# Side-chain changes in a nanobody designed against a bacterial plasmid stabilization protein

Target, a bacterial plasmid stabilization protein: MQIEYRKKFLKQLAELPITVRPKIEQFVFEGLIKANSVFELGKVEKMQGYDGFYKVRFGDYRVGLIIKDDLVVVATVMHRKEIYKFFP

Starting binder, a nanobody (VHH): QVQLQESGGGLVQAGGSLRLSCAASGYTSDPDLMAWYRQAPGKEREFVAAIIDNGATFYADSVKGRFTISRDNAKNTVYLQMNSLKPEDTAVYYCAASVFVPYQNRVYWGQGTQVTVSS

Computed backbone of the complex, before any changes:
Amino acid sequence: MQIEYRKKFLKQLAELPITVRPKIEQFVFEGLIKANSVFELGKVEKMQGYDGFYKVRFGDYRVGLIIKDDLVVVATVMHRKEIYKFFP
Amino acid sequence: QVQLQESGGGLVQAGGSLRLSCAASGYTSDPDLMAWYRQAPGKEREFVAAIIDNGATFYADSVKGRFTISRDNAKNTVYLQMNSLKPEDTAVYYCAASVFVPYQNRVYWGQGTQVTVSS
């Protein structure tokens, strides 16, 4: 499984509240690196109406993923109230 | 193409310090992220630290307060300053970089440098 981190995601991650940021860091920098498939990590939800677009919940925040073949793109992280405006 | 070369590994006593370096070359733009991972014998590779192009840093809980990642953009080099080393820090340390290539960013890996911490 190959991983891509978008610049937008990395900047958003650095700005997250301390209460959620470590959990998301562990998921993207350790969990995804170790996994053979992102779906092994649990709680990956397909975004309705968009093939290949997924989200993962961390409290009030959502990590947006784009999954194609063996590639997982970590595209964005936003508050749950905002992600649907900008992702996909 | 994209090449990552680690250096600075070695043998050090517990409580000691070591500074790792990773020189990056062969890319058309500066890496968006540079990171250190480590792998001990019989274990899976684990995240240590990362730095992005705006200077923000990320650390694994196991190294917070002891390790510092930094970057010298003029030299295209990332550093890992490792203080208060413990035997559990013994591992091969790998440099990684997320570099834009046409149509995608990719994570590239170095060959690794051995760090051994003796009691």

Residues are numbered sequentially along each chain, not by an antibody scheme. The site on the target combines helix and strand. Its helices present hydrophobic L10, L13, A14, F29 and I33 among charged K7, K11, R21, E25, E30 and K34. Its strands contribute Q2, I3, E4, Y5 and L71, and R6 lies in a loop.

All structures and outcomes described here are computed rather than measured, and real binding may differ. Each trial introduces one or more mutations into the parent, the best binder up to that point, and is judged against it.

## CDR1 and CDR2 at the helices

Trial 1 makes I52V in CDR2, where the isoleucine rests against target L10 and K11. By the model's reckoning, the variant is a weaker binder than the parent. It cannot be placed reliably on the target, so its contacts are unknown. Valine is one carbon smaller and may fill the space beside target L10 less well.

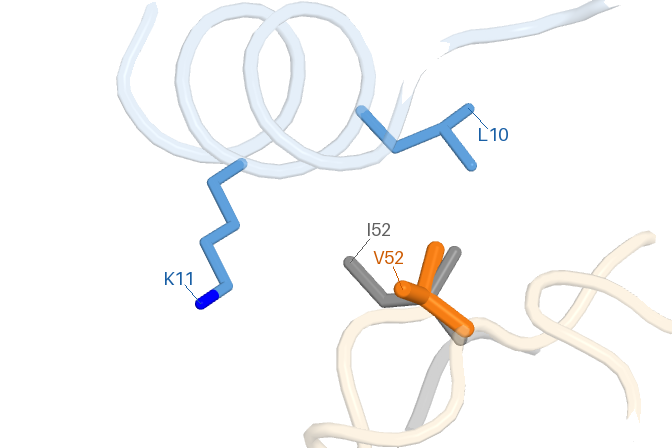
I52V beside target L10 and K11, with the old side chain in gray, the new one in orange and target residues in blue. Only one of the repeated predictions is pictured each time, with dashes for its possible hydrogen bonds; the text counts only contacts that most of the models share.

Trial 2 combines D32Y in CDR1 with N54Q and F58Y in CDR2. In the parent, D32 lies against target K7, N54 grazes target K11, and F58 sits among target L13, A14, R21, E25 and F29. For this variant, predicted affinity decreases relative to the parent. No dependable binding geometry emerges. Removing a negative charge near a lysine or adding a hydroxyl to a closely packed ring could each be costly, but the trial does not separate them.

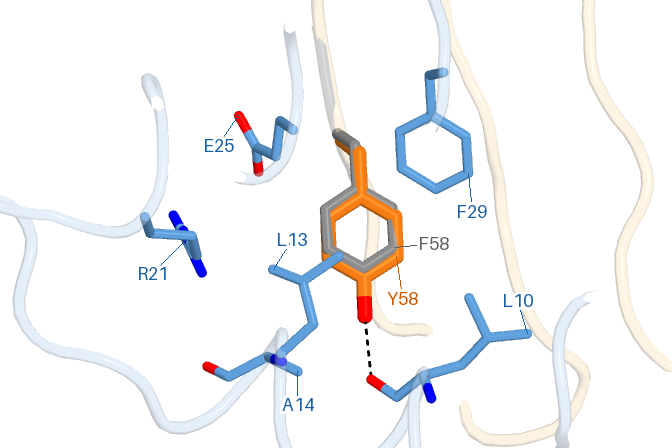
F58Y with target L10, L13, A14, R21, E25 and F29.

## The CDR3 edge and the CDR2 contact patch

Trial 3 makes V107L in CDR3, where the valine has only marginal contact with target I3. When this mutation is made, predicted binding goes up sharply, and the variant becomes the parent. L107 now lies against target Y5. The longer side chain probably reaches an aromatic surface that valine cannot.

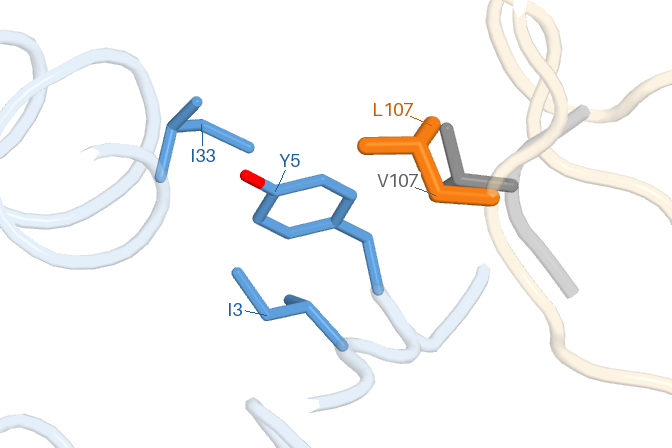
V107L with target I3, Y5 and I33.

Trial 4 makes F58N, replacing the CDR2 ring that lies among target L13, A14, R21, E25 and F29. The variant is dropped, as it is predicted to bind far worse. The model finds no convincing arrangement of the complex. A small, polar amide is probably a poor substitute for a ring that covers leucine, alanine and phenylalanine on the target.

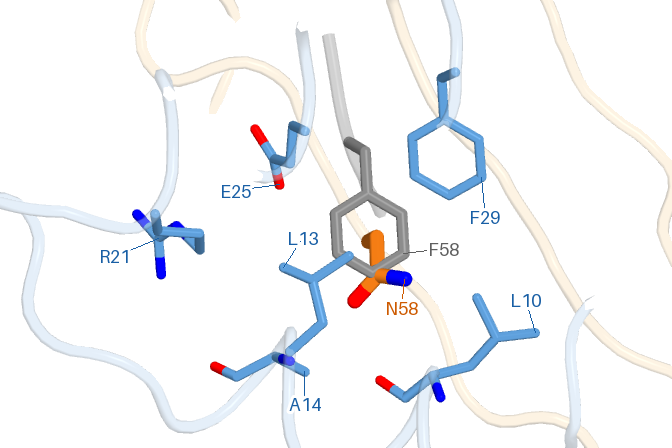
F58N with target L10, L13, A14, R21, E25 and F29.

Trial 5 combines T57A and F58Y in CDR2 with S98N in CDR3. The backbone of T57 hydrogen-bonds to target R21, F58 occupies the adjacent helical patch, and S98 just reaches target Y5. Given these mutations, the model expects greatly diminished binding. The variant's position on the target is uncertain. Alanine could in principle keep a backbone hydrogen bond, and F58Y recurs from trial 2, so the tyrosine is a suspect, although neither trial isolates it.

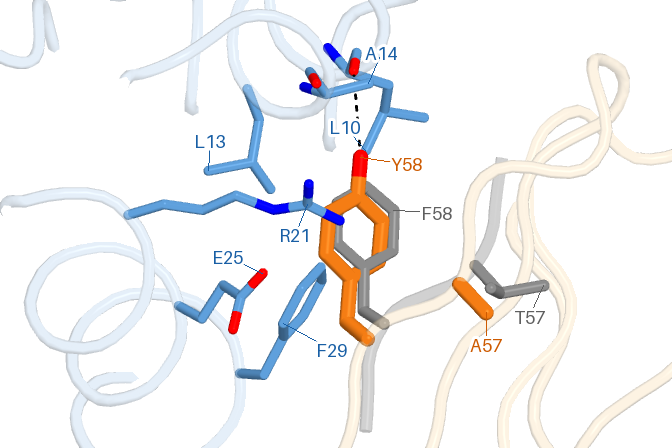
F58Y and T57A with target L10, L13, A14, R21, E25 and F29.

Trial 6 introduces N54R and A56T in CDR2 and L107I in CDR3. N54 and A56 skim target K11 and A14, respectively, while L107 meets target Y5. In the prediction, the variant appears to bind much less strongly than the parent. Its contacts cannot be assigned with confidence. Arginine may be repelled by target K11, and isoleucine, which branches nearer the backbone, may not reproduce the fit of leucine. The share of each mutation is unknown.

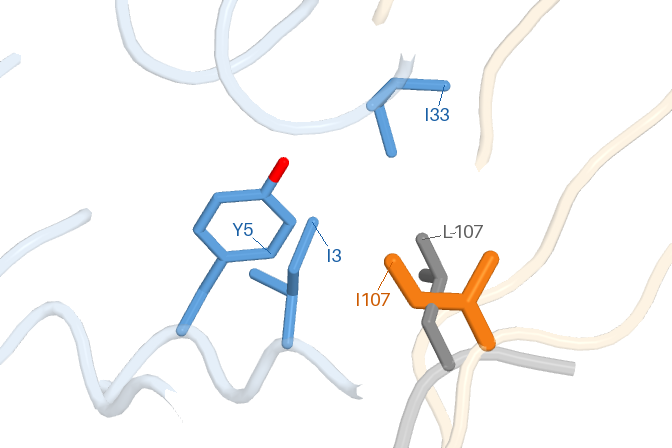
L107I with target I3, Y5 and I33.

Trial 7 joins F58W in CDR2 to F100D and R106H in CDR3. F58 covers the helical patch, F100 leans on target E4, and R106 lightly contacts target I3 and E4. The model rates this variant a far weaker binder than the parent and gives no trustworthy complex. The larger indole may fit poorly, and the aspartate could place a negative charge beside target E4, but neither effect is tested alone here.

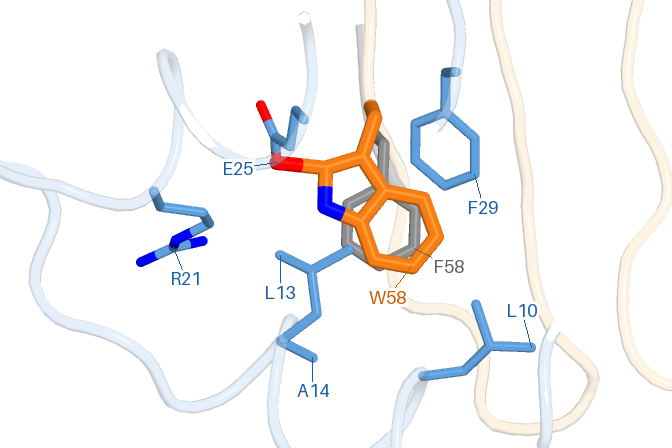
F58W with target L10, L13, A14, R21, E25 and F29.

Trial 8 makes F58Q, exchanging the ring beside target L13, A14 and F29 for a flexible amide. The variant's computed affinity falls far below that of the parent. Again the binding geometry is unresolved. Glutamine reaches farther than the asparagine of trial 4, yet both fare badly, suggesting that length cannot replace a broad nonpolar face.

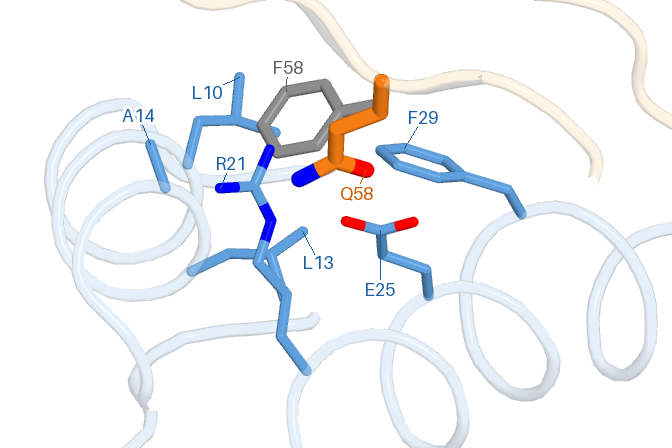
F58Q, with the variant laid onto the earlier design's pose, beside target L10, L13, A14, R21, E25 and F29.

## CDR3, CDR1 and the N-terminal part of the target

Trial 9 combines N54T in CDR2 with V99I and Q104R in CDR3. N54 only brushes target K11, and neither V99 nor Q104 contacts the target consistently. With these mutations, predicted binding goes up, and all three join V107L in the new parent.

R104 hydrogen-bonds to target Q2 and lies against target L71, while T54 and I99 make no persistent contact. The contact between binder L107 and target Y5 is lost. Arginine is the likeliest contributor, since its long chain can pack while its tip donates hydrogen bonds, but its effect is not separated from the other two.

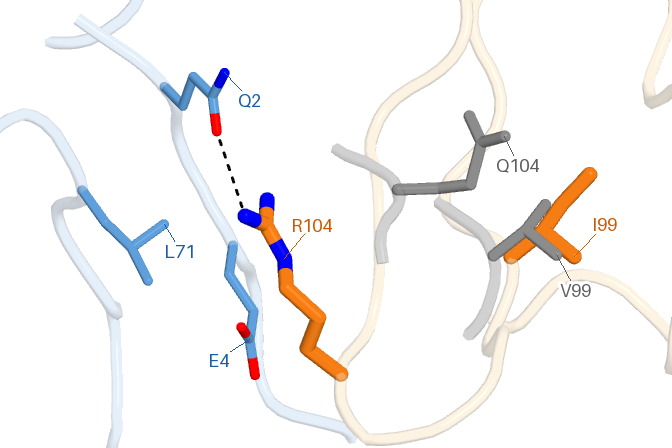
Q104R and V99I, with the old binder laid onto the new pose, beside target Q2, E4 and L71.

Trial 10 makes L33F in CDR1, where the leucine nestles against target L10 and F29. This variant is set aside, with weaker predicted binding. F33 keeps both contacts and also reaches target Y5, so the contacts alone do not explain the result. The rigid, larger ring may fit less comfortably than leucine despite touching more of the target.

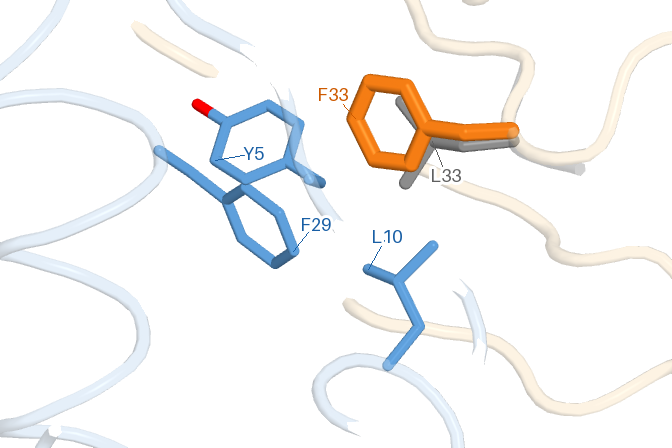
L33F with target Y5, L10 and F29.

Trial 11 makes P102R at a CDR3 position with no lasting target contact. Given this mutation, the model expects improved binding, and the variant becomes the parent. R102 has no stable partner on the target either, so direct contact does not account for the gain. Removing proline may let the loop settle differently, or the positive charge may suit the region around target E4.

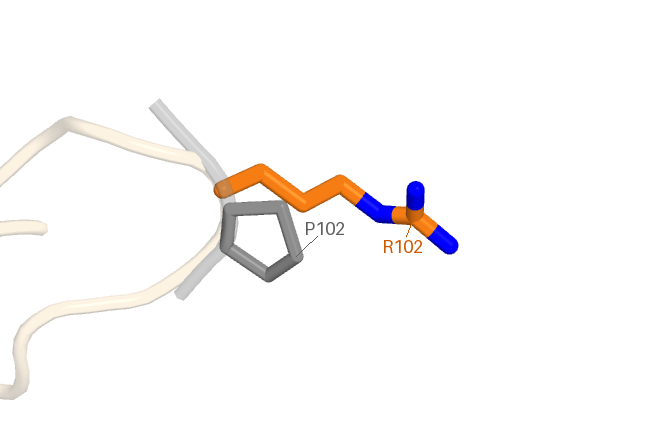
P102R, with no target residue close enough to be drawn.

Trial 12 makes D32N in CDR1, D53S in CDR2 and Y103G in CDR3. In the current parent, D32 lies against target K7 and D53 forms a salt bridge with the same lysine, whereas Y103 has no regular target contact. The modelled variant seems to bind far less strongly than the parent. No reliable placement is obtained. Losing both carboxylates near target K7 is a plausible cause, although glycine could also loosen CDR3.

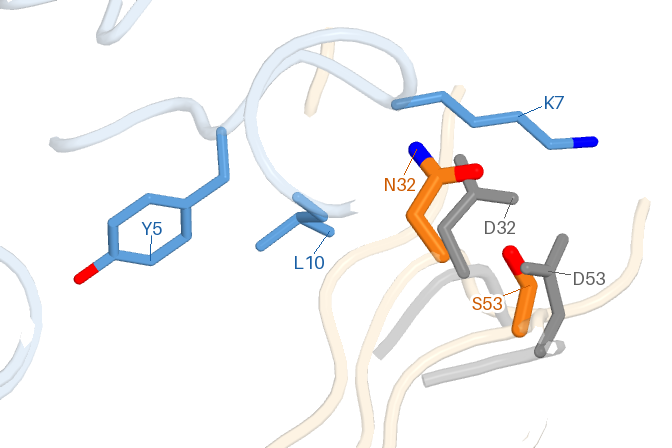
D32N and D53S, with the variant laid onto the earlier design's pose, beside target Y5, K7 and L10.

## Helix-facing and strand-facing side chains

Trial 13 makes F58Y alone, adding a hydroxyl to the ring that contacts target L13, A14, R21, E25 and F29. By the model's estimate, the variant is a much weaker binder than the parent. Y58 hydrogen-bonds to the backbone of target L10 and A14 and still lies against target L13, R21, E25 and F29. Binder F47 also gains contact with target E30. These contacts do not explain the loss, but the new bonds may fail to repay the cost of removing water from the hydroxyl and making room for it.

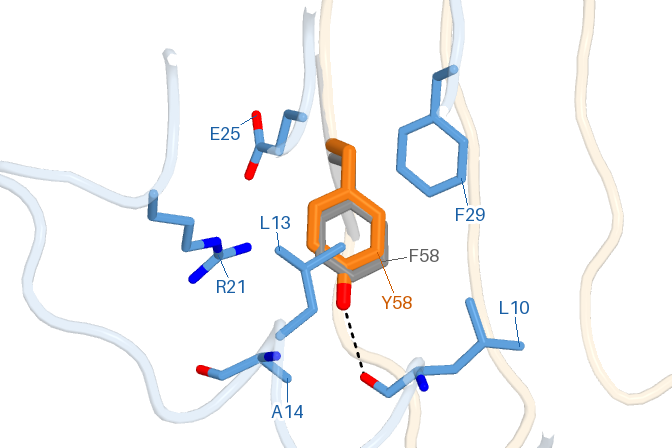
F58Y with target L10, L13, A14, R21, E25 and F29.

Trial 14 makes N105L in CDR3, where the asparagine rests on target E4. Predicted affinity for this variant is greatly decreased relative to the parent. L105 still touches target E4, and binder F47 picks up target E30, but binder R104 loses both its salt bridge to target E4 and its contact with target L71. A nonpolar side chain probably suits this acidic spot poorly and may displace the neighboring arginine.

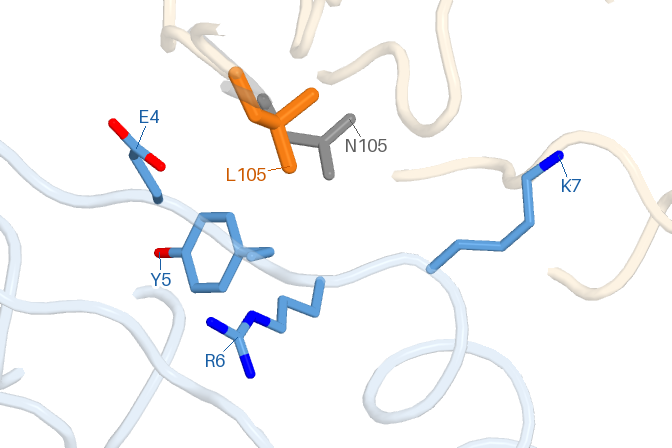
N105L with target E4, Y5, R6 and K7.

Trial 15 makes F58W alone, enlarging the ring that sits among target L13, A14, R21, E25 and F29. When tryptophan is introduced, predicted binding goes down steeply. W58 keeps the other contacts and hydrogen-bonds to target E25, but no longer meets target R21. The backbone bond from binder T57 to that arginine also disappears. Binder F47 now touches target E30, and binder E46 comes close to that like-charged residue. The bulkier ring appears to shift the binder unfavorably.

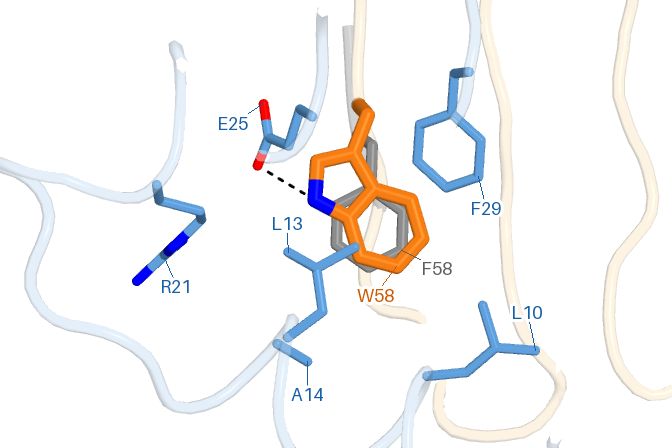
F58W with target L10, L13, A14, R21, E25 and F29.

Trial 16 makes I52V in the current parent, whose I52 lies against target L10. The variant is not retained, because it is expected to bind worse. V52 still touches target L10, but binder D32 loses contact with target K7, and binder R104 loses its salt bridge to target E4. The outcome agrees with trial 1 and suggests that the extra carbon of isoleucine helps seat the binder.

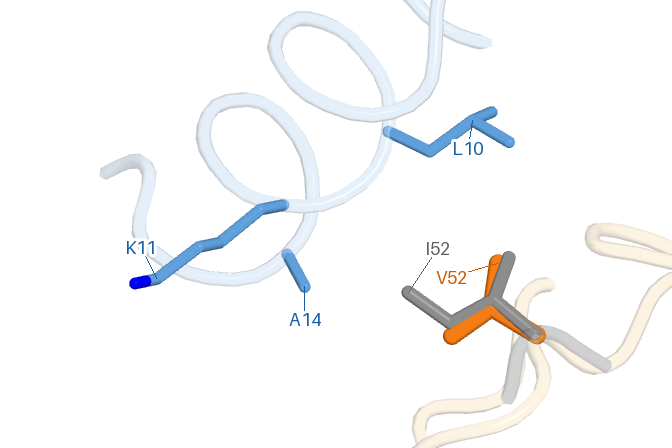
I52V with target L10, K11 and A14.

Trial 17 makes R104Y in CDR3. The arginine hydrogen-bonds to target Q2, lies along target E4 and L71, and forms a salt bridge with that glutamate. Given R104Y, the model expects diminished binding. Y104 retains only the contact with target L71. Tyrosine seems able to supply the nonpolar packing but not the charge pairing or the hydrogen bond, which supports a role for arginine in trial 9.

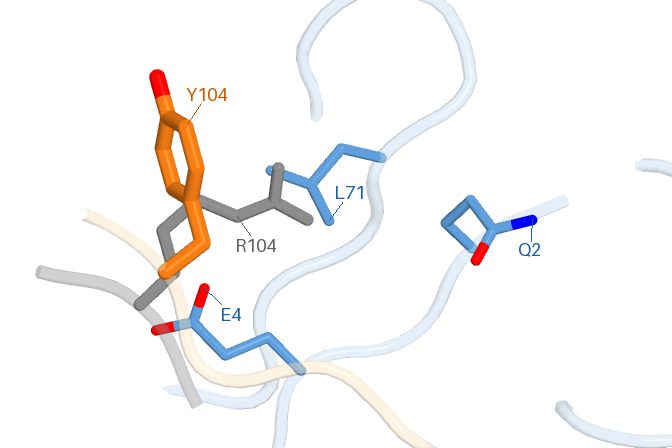
R104Y with target Q2, E4 and L71.

## The interface as a whole

The best design is the variant from trial 11, which carries N54T, V99I, P102R, Q104R and V107L. It is predicted to bind far better than the starting design, and its interface is modelled with confidence.

Final binder: QVQLQESGGGLVQAGGSLRLSCAASGYTSDPDLMAWYRQAPGKEREFVAAIIDTGATFYADSVKGRFTISRDNAKNTVYLQMNSLKPEDTAVYYCAASIFVRYRNRLYWGQGTQVTVSS

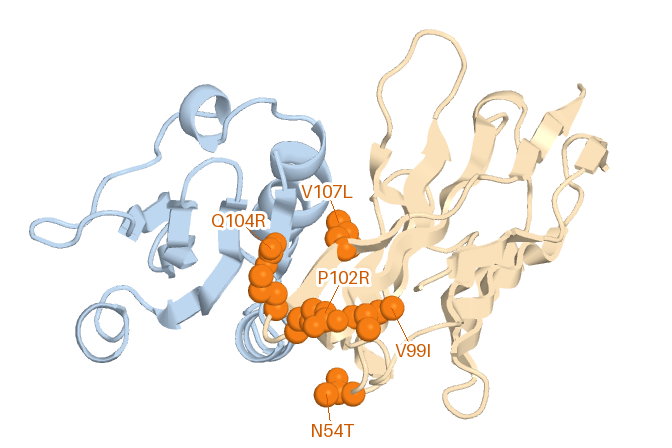
The final complex, with the target in pale blue, the binder in pale orange and side chains that differ from the start as orange spheres.

On the target's helices, the predictions favor nonpolar side chains of closely matched size. Binder position 58 is best served by phenylalanine, with the backbone of T57 bonded to target R21. Leucine is preferred at binder position 33, against target L10 and F29, and isoleucine at 52, against target L10. Framework residues Y37, F47 and W109 extend the packing over target F29 and I33, and binder E44 meets target K34, although none of these is varied.

Toward the target's N terminus, the predictions favor complementary charge and polarity: arginine at binder position 104 for target Q2 and E4, asparagine at 105, and, on less direct evidence, aspartates at 32 and 53 beside target K7. Leucine at 107 and arginine at 102 each improve predicted binding when introduced, although neither holds a steady target contact in the final complex.

The predictions disfavor amides, tyrosine or tryptophan at binder position 58, phenylalanine at 33, valine at 52, tyrosine at 104 and leucine at 105. On this target's helices, an extra hydrogen bond or contact is not expected to make up for replacing a side chain that already fits.